# Reading a nanobody interface on a dual specificity phosphatase

The target is a dual specificity protein phosphatase family protein from Actinomycetota, possibly a single domain of it.

Target sequence: MRLWTVRVGAGAVSVVSRPLGDELLVSELTEIREAGVDVLVSLLERTELPLAGLVDEELAAPFVGLAFHHLPTADQTPPDCAEPTLTLVSELAGRVLAGAHVAAHCHAGHGRSPALAAAVLVMTGLSAQEAMEALSHARGRTGPHRRAQREWVRWIAEAHQQRSSPS

Starting nanobody: EVQLQASGGGLVQPGGSLRLSCAASGIVFSIILMSWYRQAPGKQREVVATITRGGLTGYQDSVEGRFTISRDMAKNTVYLQMNSLKPEDTAVYFCNAYARSDIDKSYWGQGTQVTVSS

The binder's three variable loops, CDR1 to CDR3, and part of its framework cover a largely nonpolar site. On the target, this takes in Val8 on a strand, the loop residues Gly9, Ala10 and Gly125, and the helical Leu97, Ala98, Met123 and Thr124. Target Glu130 and Ser164 offer polar partners.

All structures and outcomes here are computed predictions, and none is an experimental measurement. Numbering is sequential along each chain, not by an antibody scheme, and residues are the binder's unless marked as the target's. Each variant is compared with the parent sequence, the best design so far.

## 1. Positions 50, 57 and 58

Following Thr50 to Met, Thr57 to Gly and Gly58 to Ser, all in CDR2, the complex shows greatly impaired predicted binding. In the parent, Thr50 rests against target Leu97 and hydrogen-bonds to its backbone, while the other two graze the same helix. The variant has no reliable pose. Methionine lacks threonine's hydroxyl, but any of the changes could be responsible.

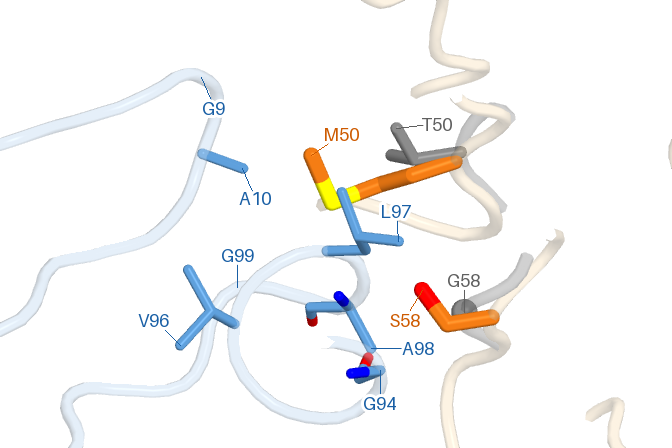
Thr50 to Met and Gly58 to Ser, overlaid on the parent's pose near target Leu97 and Ala98, with old side chains gray, new ones orange and target residues blue. In every panel, a dashed line is a polar contact in that particular model; the text counts only contacts that most of the models share.

## 2. Position 104

The prediction for Asp104 to Leu, in CDR3, places it far below the parent sequence. Asp104 has no lasting contact with the target, yet the variant cannot be placed with confidence. The contacts do not explain this.

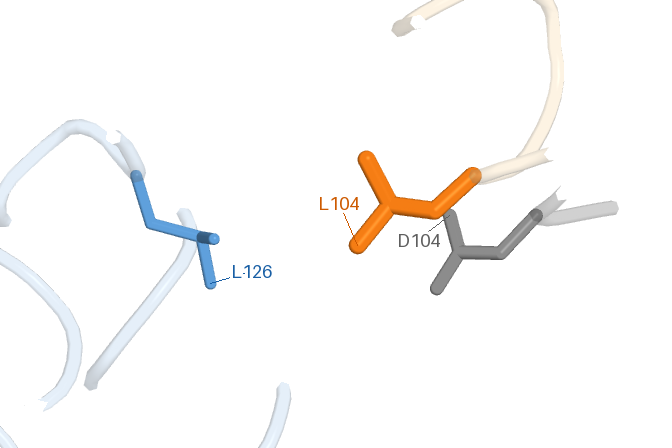
Asp104 to Leu, with target Leu126.

## 3. Position 58

Gly58 to Ser alone renders the binder far less sticky in the model. Gly58 brushes target Gly94, Leu97 and Ala98, and with serine no dependable pose emerges. Glycine has no side chain, so it may allow a close approach that even serine obstructs. This change could suffice to explain variant 1.

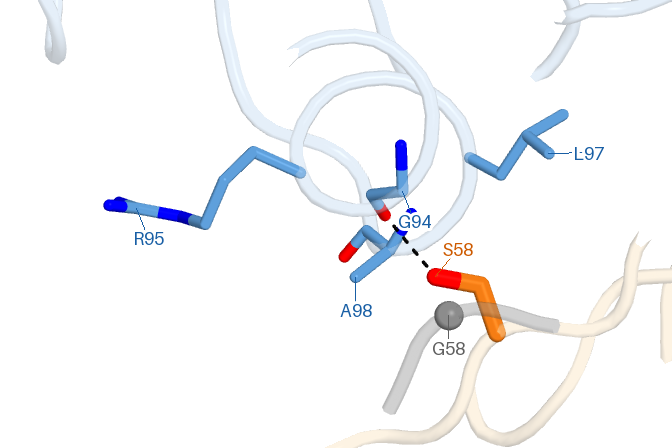
Gly58 to Ser beside target Gly94, Leu97 and Ala98.

## 4. Positions 33, 52 and 59

The short version for Leu33 to Pro, Thr52 to Tyr and Tyr59 to His: likely much worse binding. Leu33 in CDR1 and Thr52 in CDR2 both lean on target Leu97, and Tyr59 skims target Ala98. The variant's placement is uncertain. Proline could distort the backbone and tyrosine could crowd the interface, but their effects cannot be separated.

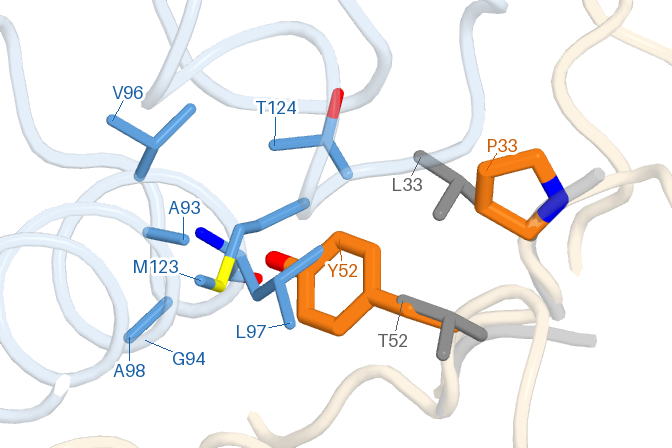
Thr52 to Tyr and Leu33 to Pro, overlaid on the parent's pose near target Leu97 and Thr124.

## 5. Position 33

Following Leu33 to Phe, the complex shows improved predicted binding. Leucine lies against target Val8 and Leu97. Phenylalanine keeps both and also reaches target Gly9 and Thr124, suggesting that its broad ring fills nonpolar space that leucine leaves open. Phe33 joins the parent sequence.

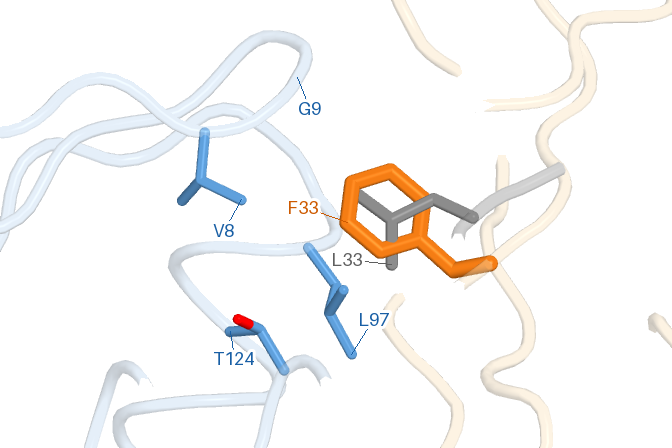
Leu33 to Phe among target Val8, Gly9, Leu97 and Thr124.

## 6. Position 52

Modelling places Thr52 to Phe far below the parent sequence. Threonine nestles against target Leu97 and Thr124, whereas the variant finds no convincing pose. As with tyrosine in variant 4, the ring is probably too large for this spot.

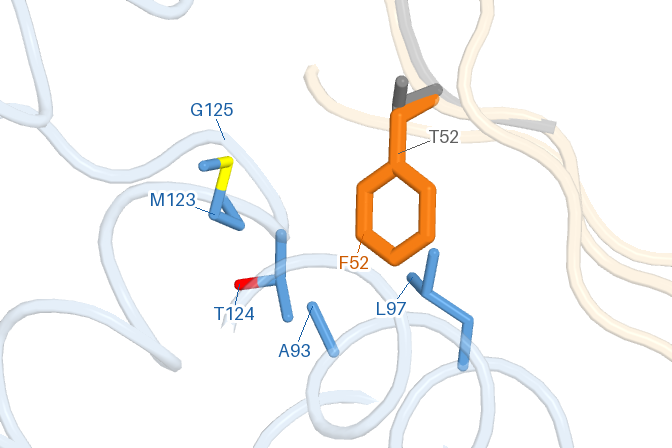
Thr52 to Phe, overlaid on the parent's pose near target Leu97, Met123 and Thr124.

## 7. Position 54

Gly54 to Leu, in CDR2, is predicted to make the binder stickier. Glycine offers only a backbone hydrogen bond to target Ser164. Leucine preserves it and adds packing against target His160, Gln161 and Ser164. These helical residues are polar, but their carbon-bearing parts can plausibly support a hydrophobic neighbor. Leu54 is carried forward.

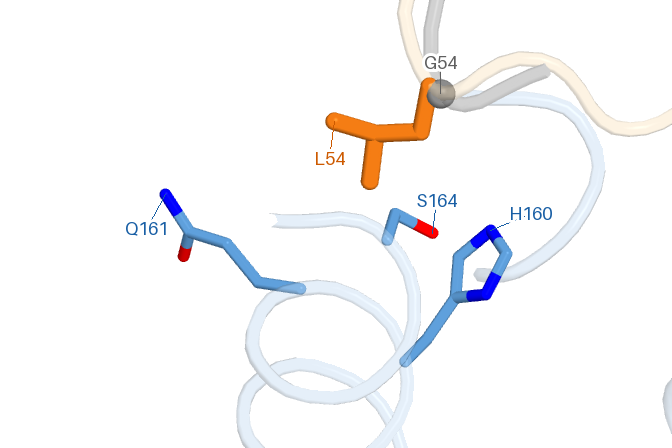
Gly54 to Leu beside target His160, Gln161 and Ser164.

## 8. Positions 52, 98 and 104

The short version for Thr52 to Ser, Tyr98 to Asn and Asp104 to Glu: likely worse binding. Ser52 keeps target Thr124 but loses target Leu97. In CDR3, Asn98 gives up tyrosine's packing on target Val8 and Gly9, and Glu104 loses a faint touch on target Arg7. Phe33 also parts from target Thr124.

Arg53 gains a salt bridge to target Glu130, plus packing and a backbone hydrogen bond at target Gly125. These gains apparently fail to offset the lost packing.

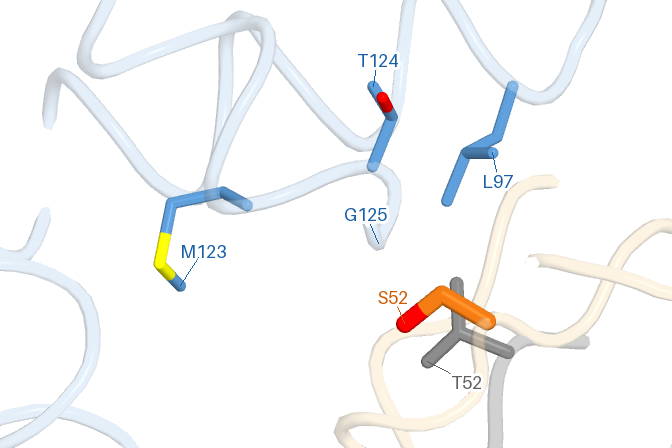
Thr52 to Ser near target Leu97 and Thr124.

## 9. Position 106

Following Ser106 to Gln, in CDR3, predicted binding is essentially unchanged. Serine has no persistent target contact, and the longer glutamine only grazes target Gly9, probably too lightly to matter. The parent keeps Ser106.

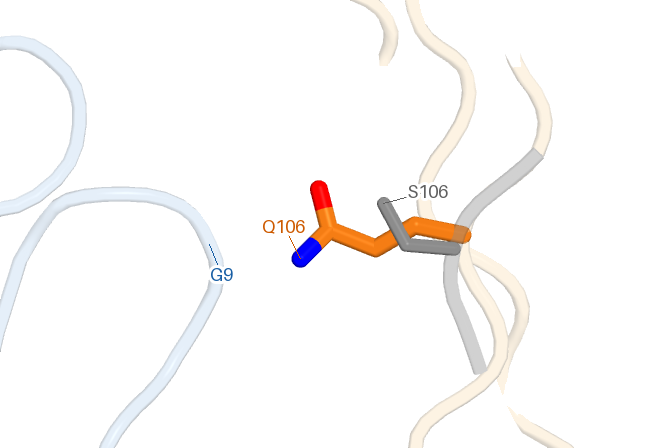
Ser106 to Gln, with target Gly9.

## 10. Positions 58, 59 and 98

The prediction for Gly58 to Ser, Tyr59 to Phe and Tyr98 to Arg falls far below the parent sequence. No trustworthy pose remains. Arginine puts a charge where a ring covers target Val8 and Gly9, but Ser58 is already damaging alone, so we learn little about its companions.

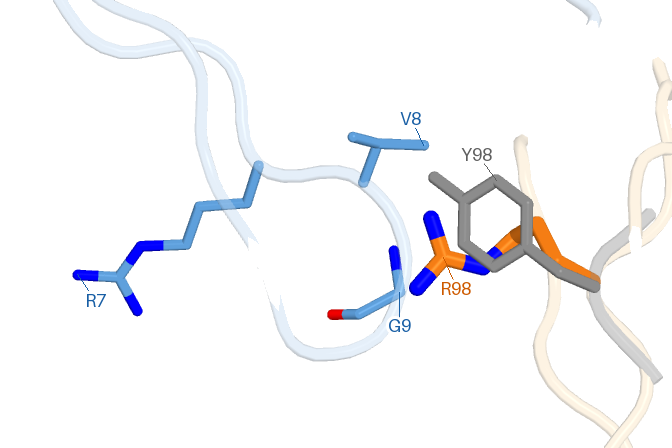
Tyr98 to Arg, overlaid on the parent's pose near target Arg7, Val8 and Gly9.

## 11. Positions 32, 56 and 58

Ile32 to Pro, Leu56 to Ser and Gly58 to Ser leave the binder far less sticky in the model. In the parent, Ile32 in CDR1 covers target Gly125, and Leu56 in CDR2 meets target Ala93, Leu97 and Met123. The variant has no reliable placement. Serine would poorly replace leucine on that greasy patch, though Ser58 again clouds the interpretation.

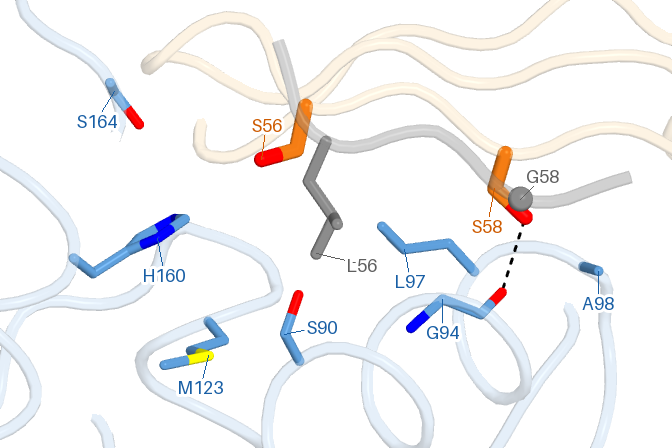
Leu56 to Ser and Gly58 to Ser near target Gly94, Leu97 and Met123.

## 12. Position 105

The short version for Lys105 to Val, in CDR3: likely no change in binding. Neither side chain holds a contact with the target, so the lost charge seems to matter little. Lys105 stays in the parent.

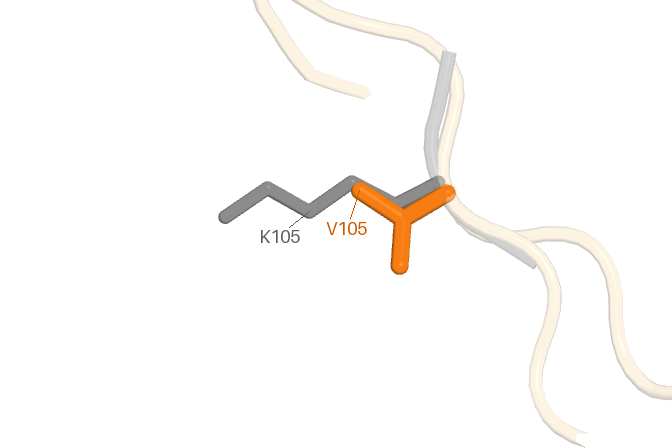
Lys105 to Val, with no target residue near enough to draw.

## 13. Positions 33, 54 and 58

Following Phe33 to Met, Leu54 to Arg and Gly58 to Val, predicted binding is severely impaired. The variant replaces the ring on target Val8 and Leu97 and the leucine on target His160, and yields no credible pose. Valine may also crowd position 58, as proposed for serine, but no single change can be blamed.

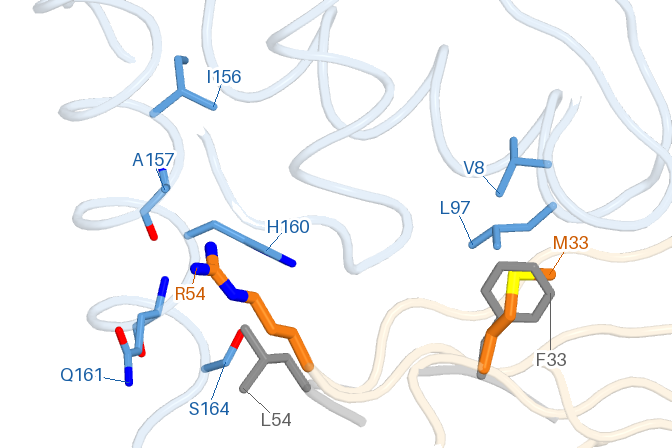
Phe33 to Met and Leu54 to Arg, overlaid on the parent's pose near target Val8, Leu97, His160 and Gln161.

## 14. Position 101

Modelling puts Ser101 to Gly, in CDR3, about level with the parent sequence. Neither residue engages the target steadily, and any added flexibility has no evident effect. The change is not kept.

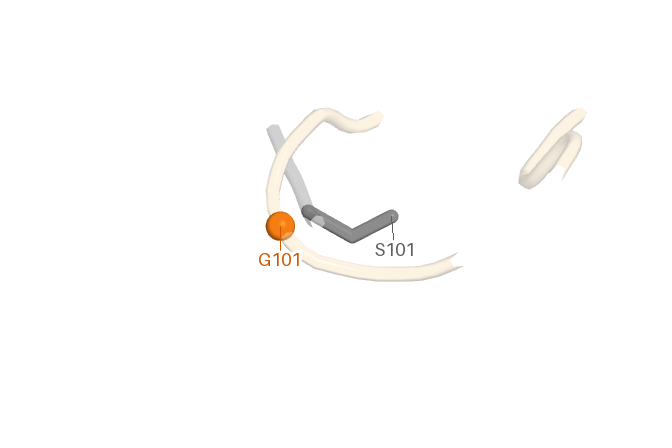
Ser101 to Gly, with no target residue within drawing range.

## 15. Position 59

Tyr59 to Phe leaves the binder about as sticky as before in the prediction. Both rings just skim target Ala98, so the hydroxyl appears dispensable. This makes Phe59 an unlikely culprit in variant 10. The parent retains Tyr59.

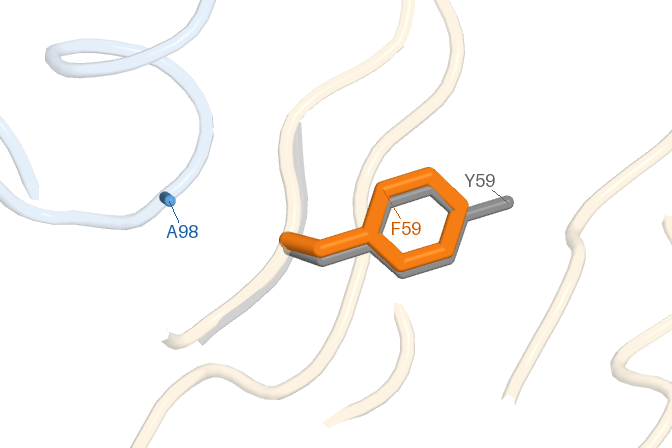
Tyr59 to Phe beside target Ala98.

## 16. Position 98

The short version for Tyr98 to Phe: likely much the same binding. Either ring lies against target Val8 and Gly9. Since asparagine loses those contacts in variant 8, the ring probably matters more than the hydroxyl. Tyr98 remains.

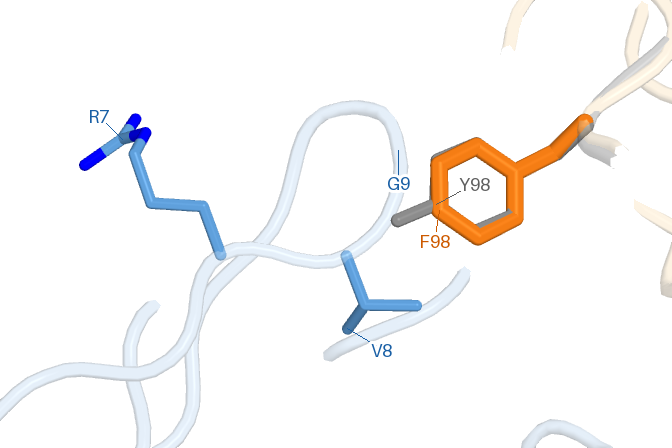
Tyr98 to Phe near target Arg7, Val8 and Gly9.

## 17. Positions 29, 104 and 105

Following Phe29 to Ser, Asp104 to Leu and Lys105 to Val, the complex shows improved predicted binding, and all three are kept. Position 29, in CDR1, and position 105 have no stable target contact before or after. Position 104 trades a light touch on target Arg7 for one on target Leu126.

These contacts do not explain the gain. Alone, Val105 is neutral and Leu104 is strongly unfavorable on the starting sequence, so the surrounding sequence evidently matters and the credit belongs to the combination.

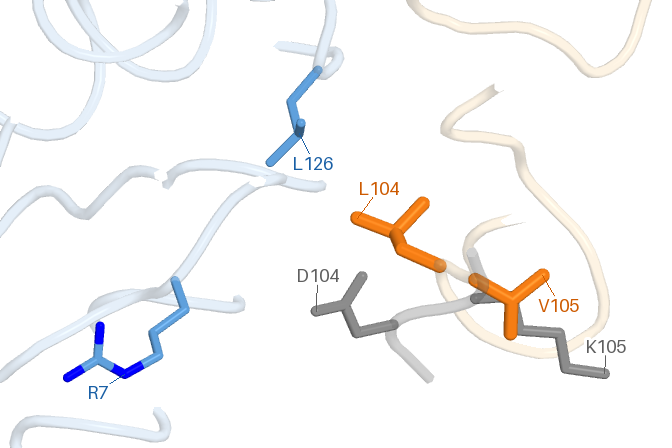
Asp104 to Leu and Lys105 to Val, with target Arg7 and Leu126.

## The resulting design

Variant 17 is the best overall, with a confidently modelled interface and far better predicted binding than the start. It carries Ser29, Phe33, Leu54, Leu104 and Val105.

Final sequence: EVQLQASGGGLVQPGGSLRLSCAASGIVSSIIFMSWYRQAPGKQREVVATITRLGLTGYQDSVEGRFTISRDMAKNTVYLQMNSLKPEDTAVYFCNAYARSDILVSYWGQGTQVTVSS

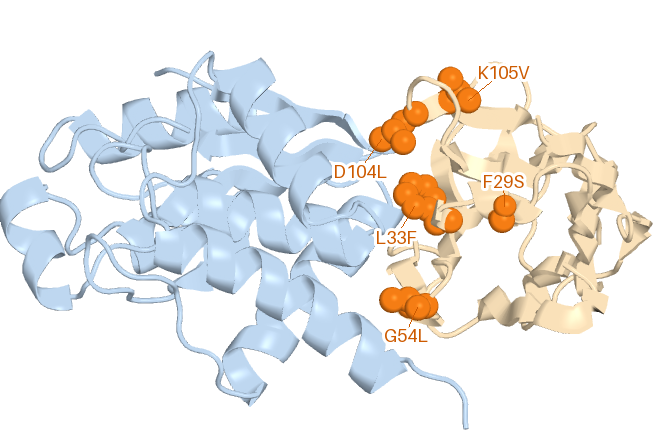
The whole final complex, with the target pale blue, the binder pale orange and the changed side chains as orange spheres.

## What this target wants

The predictions favor fitted nonpolar packing around target Val8 and Leu97: phenylalanine at 33, tyrosine or phenylalanine at 98, and compact threonine at 52. They also favor leucine at 54, against the target helix bearing His160.

Ile32, Leu56 and the framework residues Tyr37 and Val47 extend the packing. Thr50 hydrogen-bonds to the backbone of target Leu97, while Arg100 bonds to the backbone of target Gly125 and forms a salt bridge with target Glu130. None of these is tested alone, so keeping them is a precaution.

The predictions argue against replacing Gly58, putting a ring at 52, or trading nonpolar packing for polar contacts. Single changes at 59, 101, 105 and 106 make little computed difference, while leucine at 104 is favored only in the final combination.